Target, a TNase-like domain-containing protein from an unclassified Caudoviricetes phage (possibly a single domain of it): MIKNPVYIKTNPDYVYVAEIVDWTDGDTVDVDIWIFLDFGFHDYQSNLKKHRLRLMGIDTPERGKPGYNEATAFNEANFPPGTEVRIKTYKMPTSYNNSEKYGRFLADIYSADMDFNLNEALVASGLAVHYDGGTKK

Starting binder, a helical minibinder of 66 residues: HMTPDQQRAERLLDRGAALIEALGGNRKLQEIRHVFELAFSFVMENEDVAEAIELMEEMLAYLESQ

A model of the two together, with the target as the first chain:
């Protein structure tokens, strides 16, 4: 449980403090996200509980295919539920209408010290491939 | 159709975007826009959204004070 989340005065890379809630599979995770905003006169914080995110830029095997269980297990081993992480979020249009307004959010998942990038570790381990979200193909 | 909470979040998002554009944009305003959009995404995907709507309301109040 995160008790004293890191205060971020400026956030040009859209990095947030988060806690792992549950790994759905190798590229989909539920997290609690801490939002900290500096309004100048008063800082504001909020916690968005159980936000579902897809991992940015990678694809892992789907259920029933070789590697599915291994990728999920890799994530569980590195960042089990309850682990404090850092997430770098990206806004991408949905394939439905390609609209930024209704776009989904994707994430890179890092260790709390930012030295370990789970997305890249999955690829380096052969458990994921790089994927640009090419919904057209 | 959107739920009442989703409709409220959409109105907050649209008004926030309009205020940010009128203020001319800067790094802080882009950070606020990103959080607006993240909170909106949360509201569209979840059932217990009161805290996300409160966050959007607080951000709108900040923008209105600028």
């Amino acid at each position: 449980m995160i008790k004293n989340p890191v205060y971020i005065k400026t956030n040009p890379d859209y990095v947030y403090v988060a806690e792992i809630v549950d790994w759905t599979d190798g590229d989909t995770v539920d997290v609690d996200i801490w939002i900290f905003l500096d309004f100048g006169f008063h800082d504001y914080q909020s916690n968005l509980k159980k936000h579902r995110l897809r991992l940015m830029g990678i694809d892992t095997p789907e259920r029933g295919k070789p590697g599915y269980n291994e990728a999920t297990a890799f994530n569980e081993a590195n960042f089990p539920p309850g682990t404090e992480v850092r997430i770098k979020t990206y806004k991408m249009p949905t394939s439905y209408n390609n609209s930024e307004k209704y776009g989904r959010f994707l994430a890179d998942i890092y260790s709390a010290d930012m030295d370990f990038n789970l997305n890249e570790a999955l690829v380096a381990s052969g458990l994921a491939v790089h994927y640009d979200g090419g919904t057209k193909k | 159709h959107m739920t009442p909470d989703q409709q409220r979040a959409e109105r907050l998002l649209d008004r926030g975007a309009a205020l940010i554009e009128a203020l001319g944009g800067n790094r802080k305003l882009q950070e606020i826009r990103h959080v607006f959009e993240l909170a909106f995404s949360f509201v569209m995907e979840n059932e217990d959204v009161a805290e996300a709507i409160e966050l959007m309301e607080e951000m709108l109040a900040y923008l209105e004070s600028q």

The site is mostly β-strand. The binder's second helix lies across it, placing H34, V35, L38 and F42 against a largely hydrophobic surface that includes target Y16, I35, L37, L48 and F105. The third helix runs along target F39, Y44 and S46, while the first reaches the loop carrying target K101 and Y102. All structures and binding effects here are computed, not measured. Each mutant is built on the baseline, the best design so far, and compared with it.

With L55->E, predicted affinity falls sharply. The leucine lies against target I35, Y44 and S46, whereas the glutamate keeps only S46, to which it hydrogen bonds. That bond is probably poor compensation for losing nonpolar packing and bringing a charge into a greasy patch.

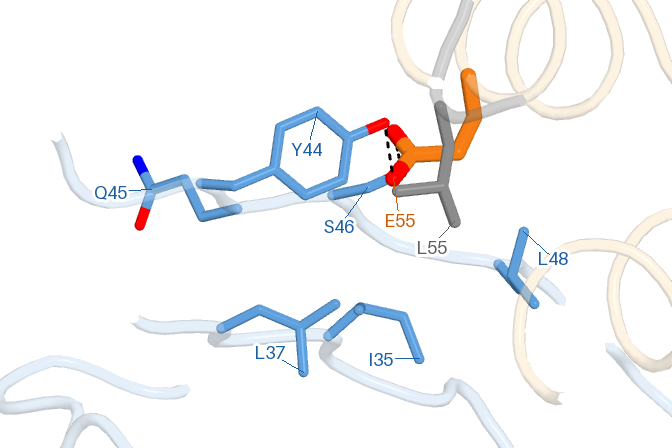
L55->E near target I35, Y44 and S46, with the old side chain gray, the new one orange and target residues blue. The close-ups each come from a single predicted structure, whose polar contacts are dashed; only those that persist from model to model count as bonds in the text.

The mutant E10->Y/L13->Y/Y62->L ranks worse. Binder E10 gives up its salt bridge to target K101 and its hydrogen bond to Y102, which the new tyrosine merely grazes. Binder Y13 leaves target K101 to hydrogen bond with K91, and L62 still rests on target F39. The cost cannot be assigned to any one edit.

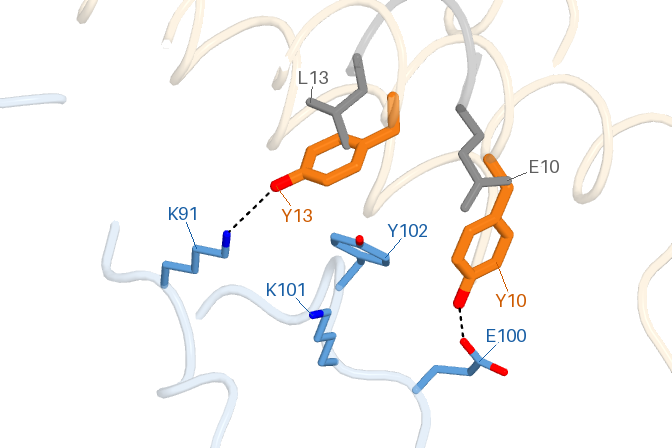
E10->Y/L13->Y with target K91, K101 and Y102.

E10->K/D14->Y leaves the ranking essentially unchanged. Both salt bridges to target K101 disappear, neither new side chain finds a steady partner, and binder L13 comes off K101 too. The first helix's hold on this loop seems to be worth little, perhaps because water competes well for such charge pairs.

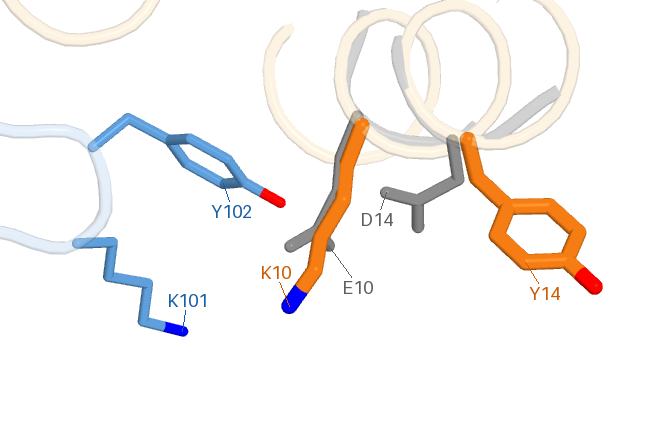
E10->K/D14->Y beside target K101 and Y102.

Predicted affinity falls for E37->G/L55->W/E58->L. Glycine removes the salt bridge to target K91 and most of the contact with F105, and it is a poor helix former. The tryptophan keeps target I35 and reaches L37 but abandons Y44 and S46, while binder L58 also loses Y44. Either helix could be responsible.

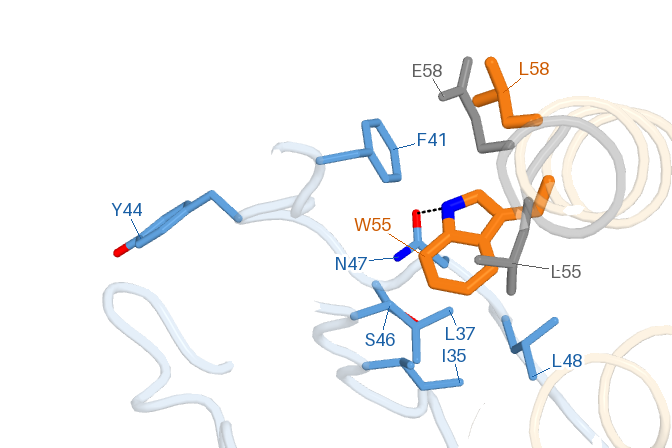
L55->W/E58->L with target I35, L37, Y44 and S46.

E10->V/A39->I ranks far worse. The valine makes no steady contact, while the isoleucine presses on target L48, which the alanine only brushed, and binder E51 loses target N47. Since the contacts of E10 were shed earlier without harm, I suspect crowding at position 39, though the edits are not separated.

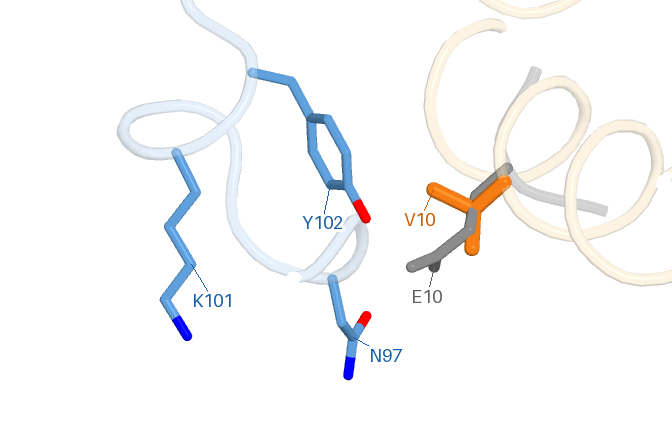
E10->V near target K101 and Y102.

With V35->I, predicted affinity rises. The partners stay the same: target Y16, I35 and L37. Isoleucine keeps valine's β-branch and adds a carbon, so it probably fills this hydrophobic hollow more completely. The mutant becomes the baseline.

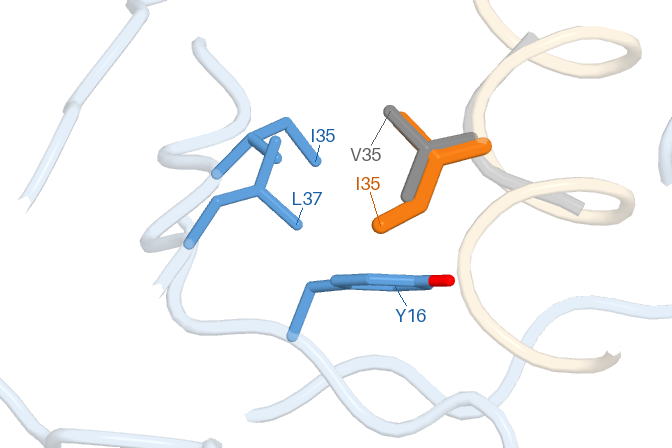
V35->I among target Y16, I35 and L37.

E31->D/I35->L ranks worse. The aspartate retains the hydrogen bond to the backbone of target N11 and also touches T10, and the leucine meets the same residues as the isoleucine. The contacts do not explain the drop. Branching at position 35 may matter, or aspartate may simply suit the helix less well.

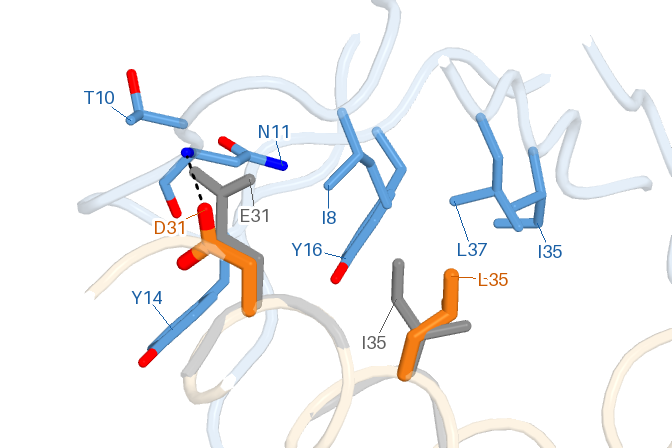
E31->D/I35->L with target T10, N11, Y16, I35 and L37.

For R27->P/A52->F, predicted affinity falls steeply. Position 27 trades target P12 for T10. The phenylalanine, replacing an alanine that scarcely reached target L48, lies against L48 and H51. Meanwhile binder F42 loses target L48 and K49, and binder E51 its hydrogen bond to S46. The ring seems to displace its neighbours from surface they already covered.

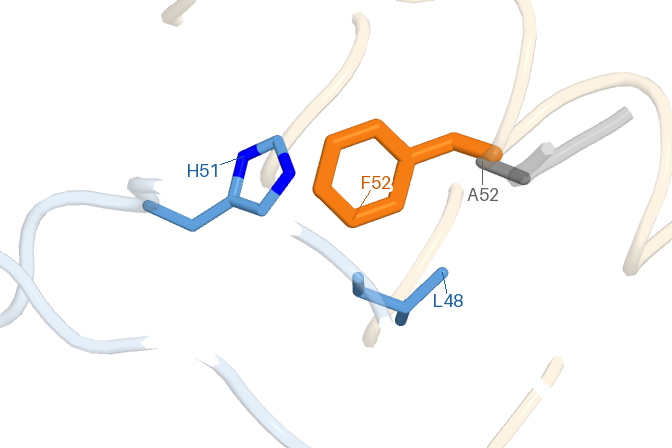
A52->F against target L48 and H51.

The mutant L13->E/M59->L ranks worse. Binder E13 hardly reaches target K101, despite their opposite charges, and L59 touches target L37 as the methionine did. Hydrogen bonds from binder E10 to target Y102 and from binder K28 to the backbone of target D38 also go. A branched leucine may fit less readily than a flexible methionine, but either edit could be at fault.

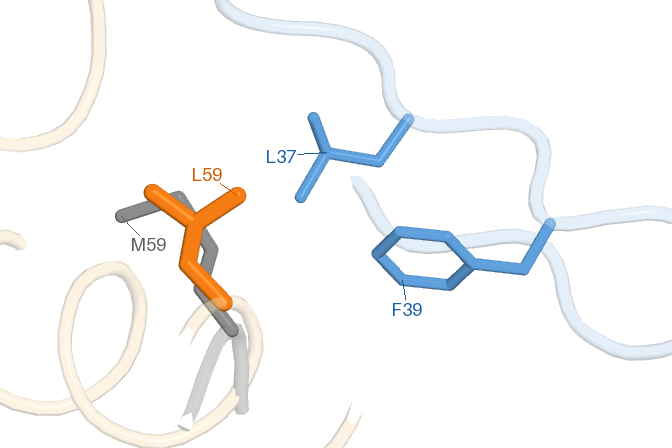
M59->L beside target L37 and F39.

R27->P/E45->Q ranks better and becomes the baseline. The proline lets go of target P12 and has no steady partner here. Binder E45 only skirted target H51, R52 and R104, whereas the glutamine packs against H51 and R52 and hydrogen bonds to the R52 backbone. A neutral amide is easier to take out of water than a carboxylate, making it the likelier contributor, although neither edit is tried alone. Proline's presence here also points to F52 as the earlier problem.

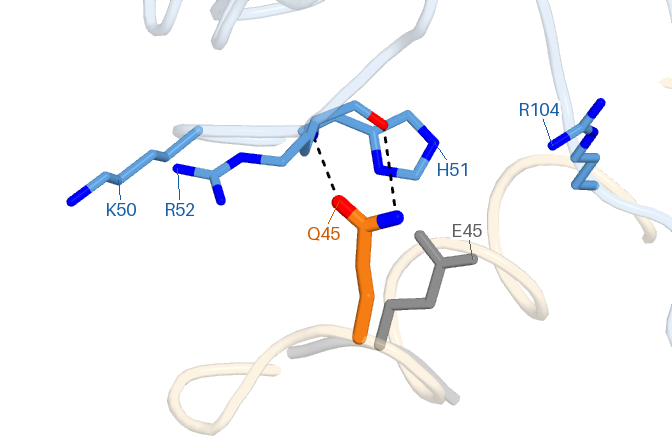
E45->Q with target H51, R52 and R104.

With E10->A/K28->R/E58->P, predicted affinity falls. The alanine loses target K101 and Y102, and the arginine moves its hydrogen bond from the backbone of target D38 to that of K9 while touching F39. Proline still meets target Y44, but in the middle of the third helix it may distort the backbone. Consistent with that, binder E51 loses its bond to target S46.

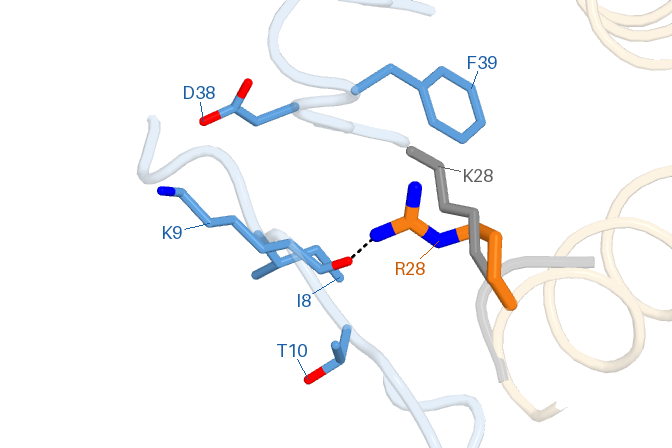
K28->R with target K9, D38 and F39.

M2->L/E54->A/M56->Q ranks better and is carried forward as the baseline. The edited residues' own contacts do not explain this: L2 only grazes target Y102, position 54 remains at the fringe of target Y44, and position 56 has no steady contact before or after. Elsewhere, binder L38 gains target I33, and binder S41 hydrogen bonds to target H51. The effect may be indirect, through how the helices settle.

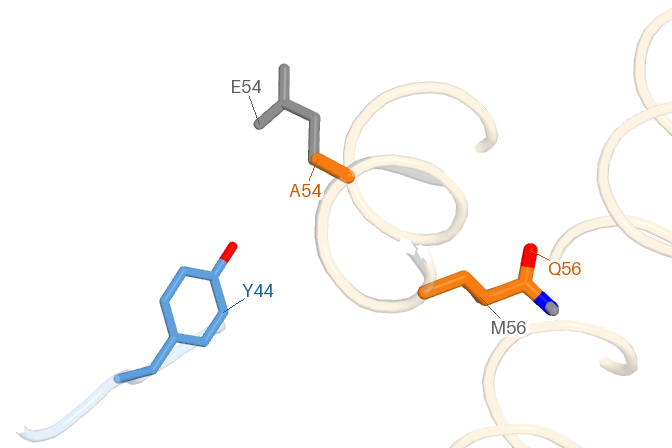
E54->A/M56->Q with target Y44.

Predicted affinity falls a long way with E51->H/E58->T. The histidine loses the hydrogen bond to target S46 and nearly all contact with L48. In this baseline binder E58 lies on target F39 and Y44 and hydrogen bonds to H42, and the shorter threonine keeps only Y44. The third helix is thus loosened at two points, and threonine's modest helix propensity may add to the cost.

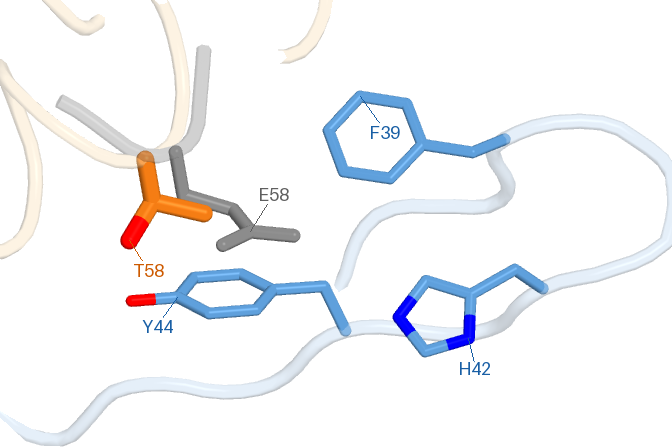
E58->T with target F39, H42 and Y44.

E37->D/F42->N ranks about level with the baseline, which stays. The aspartate preserves the salt bridge to target K91 and the contact with F105. The asparagine gives up the ring's packing on target I33, but keeps L48 and hydrogen bonds to H51 and the K49 backbone. Polar bonds apparently can stand in for aromatic packing along this strand.

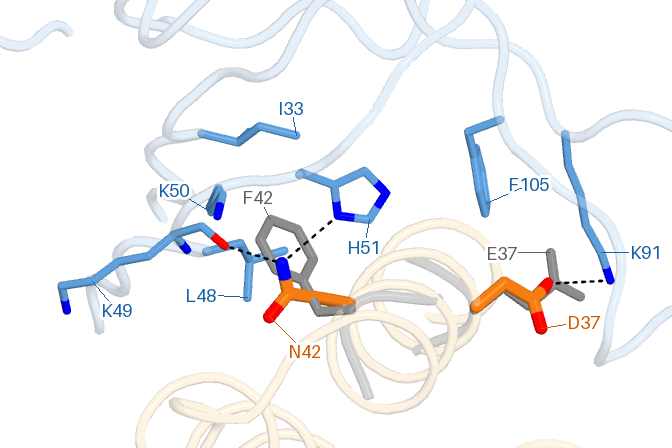
E37->D/F42->N with target I33, L48, K49, H51, K91 and F105.

Predicted affinity holds steady with S41->D/E51->D, so these edits are not kept. Binder D41 hydrogen bonds to target H51 and touches F105, much as the serine did. The shortened D51 loses its bond to target S46, while binder N46 gains one to the backbone of target K50. Unless these changes offset each other, the S46 bond is dispensable, which would shift suspicion for the earlier fall toward T58 or the histidine ring itself.

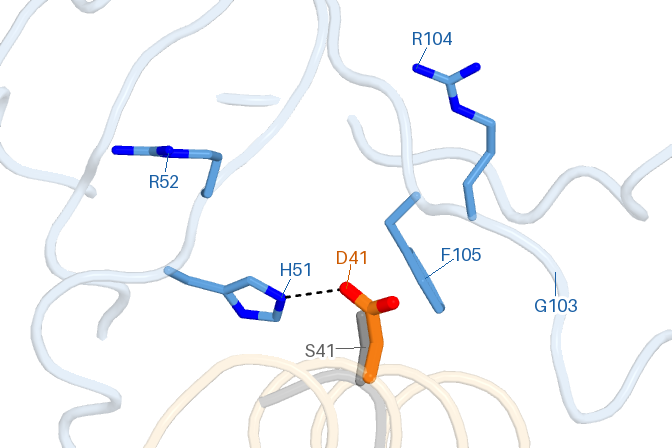
S41->D near target H51 and F105.

The mutant L2->W/L38->V/F42->M ranks much worse. The tryptophan finds no steady partner, and the first helix loses contacts with target K101 and Y102. Binder V38 keeps target F105 but no longer reaches I33, and M42 keeps target L48 and H51 but loses I33 and K49. My reading is that trimming both side chains underfills the centre, without the hydrogen bonds that asparagine supplied at 42.

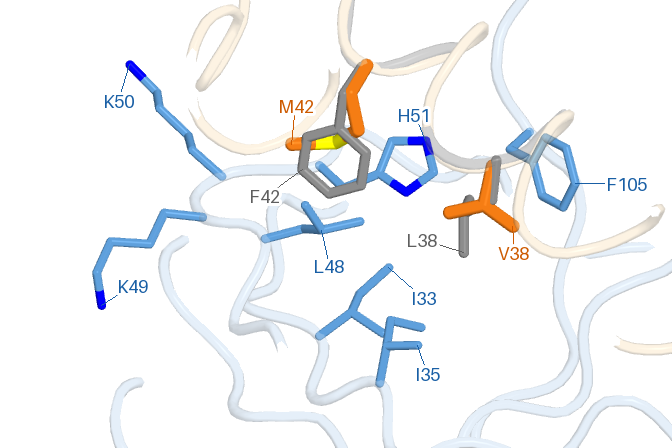
L38->V/F42->M with target I33, L48, K49, H51 and F105.

E37->D on its own makes no real difference to the ranking and is not retained. Either acid pairs with target K91 and leans on F105, so length seems unimportant here. This also suggests that F42->N was roughly neutral in its own right.

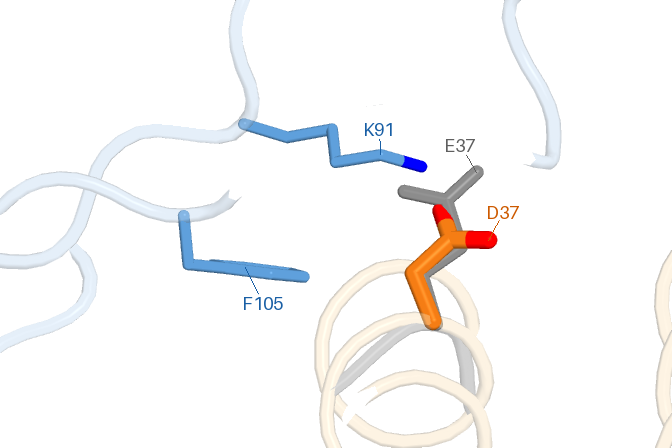
E37->D with target K91 and F105.

With M59->Q, predicted affinity falls. Glutamine still touches target L37, but it offers a polar amide to a hydrocarbon side chain. Farther away, binder S41 loses target H51 and binder F42 loses target I33. Since the leucine-containing mutant also ranked worse, both the nonpolar character and the unbranched shape of methionine may count.

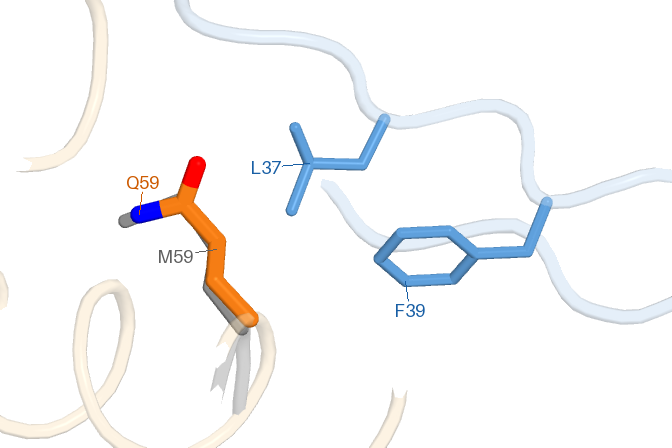
M59->Q beside target L37 and F39.

The best design carries M2->L/R27->P/V35->I/E45->Q/E54->A/M56->Q and ranks far better than the start, with a confidently predicted interface.

Final binder: HLTPDQQRAERLLDRGAALIEALGGNPKLQEIRHIFELAFSFVMQNEDVAEAIALQEEMLAYLESQ

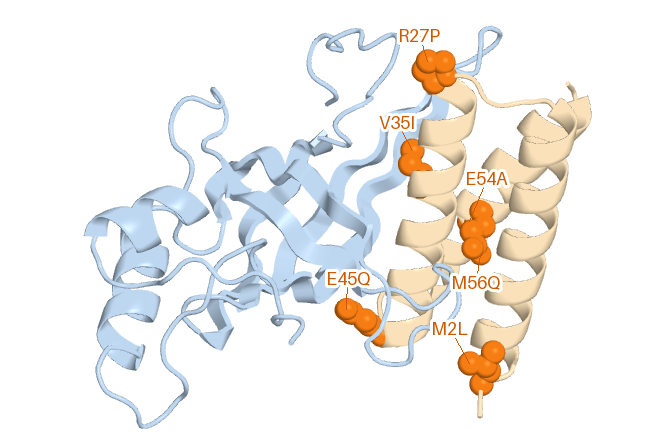
The final complex, with the target pale blue, the binder pale orange and side chains that differ from the start as orange spheres.

The predictions favor a closely fitted hydrophobic centre on the target's strands. The clearest evidence, from single edits, is around target I35 and L37: isoleucine over valine at binder position 35, leucine over glutamate at 55, and methionine over glutamine at 59. Leucine at binder 38, against target I33 and F105, also looks worth preserving. Binder H34 sits among target Y14, Y16, T89 and F105, but is never varied.

Around that centre, the models favor side chains that pack and hydrogen bond together, such as binder Q45 at target H51 and R52 and binder E58 at target H42 and Y44, though the evidence comes from combined edits. Binder position 42 accepts phenylalanine or asparagine, 41 serine or aspartate, and 37 either acid opposite target K91. The salt bridges to target K101 appear optional.

The predictions argue against charge or polarity in the patch around target I35 and L37. More tentatively, they disfavor bulk at binder 39 and 52, where target L48 seems to leave little room, shrinking 38 and 42 together, and glycine or proline in the middle of a contacting helix.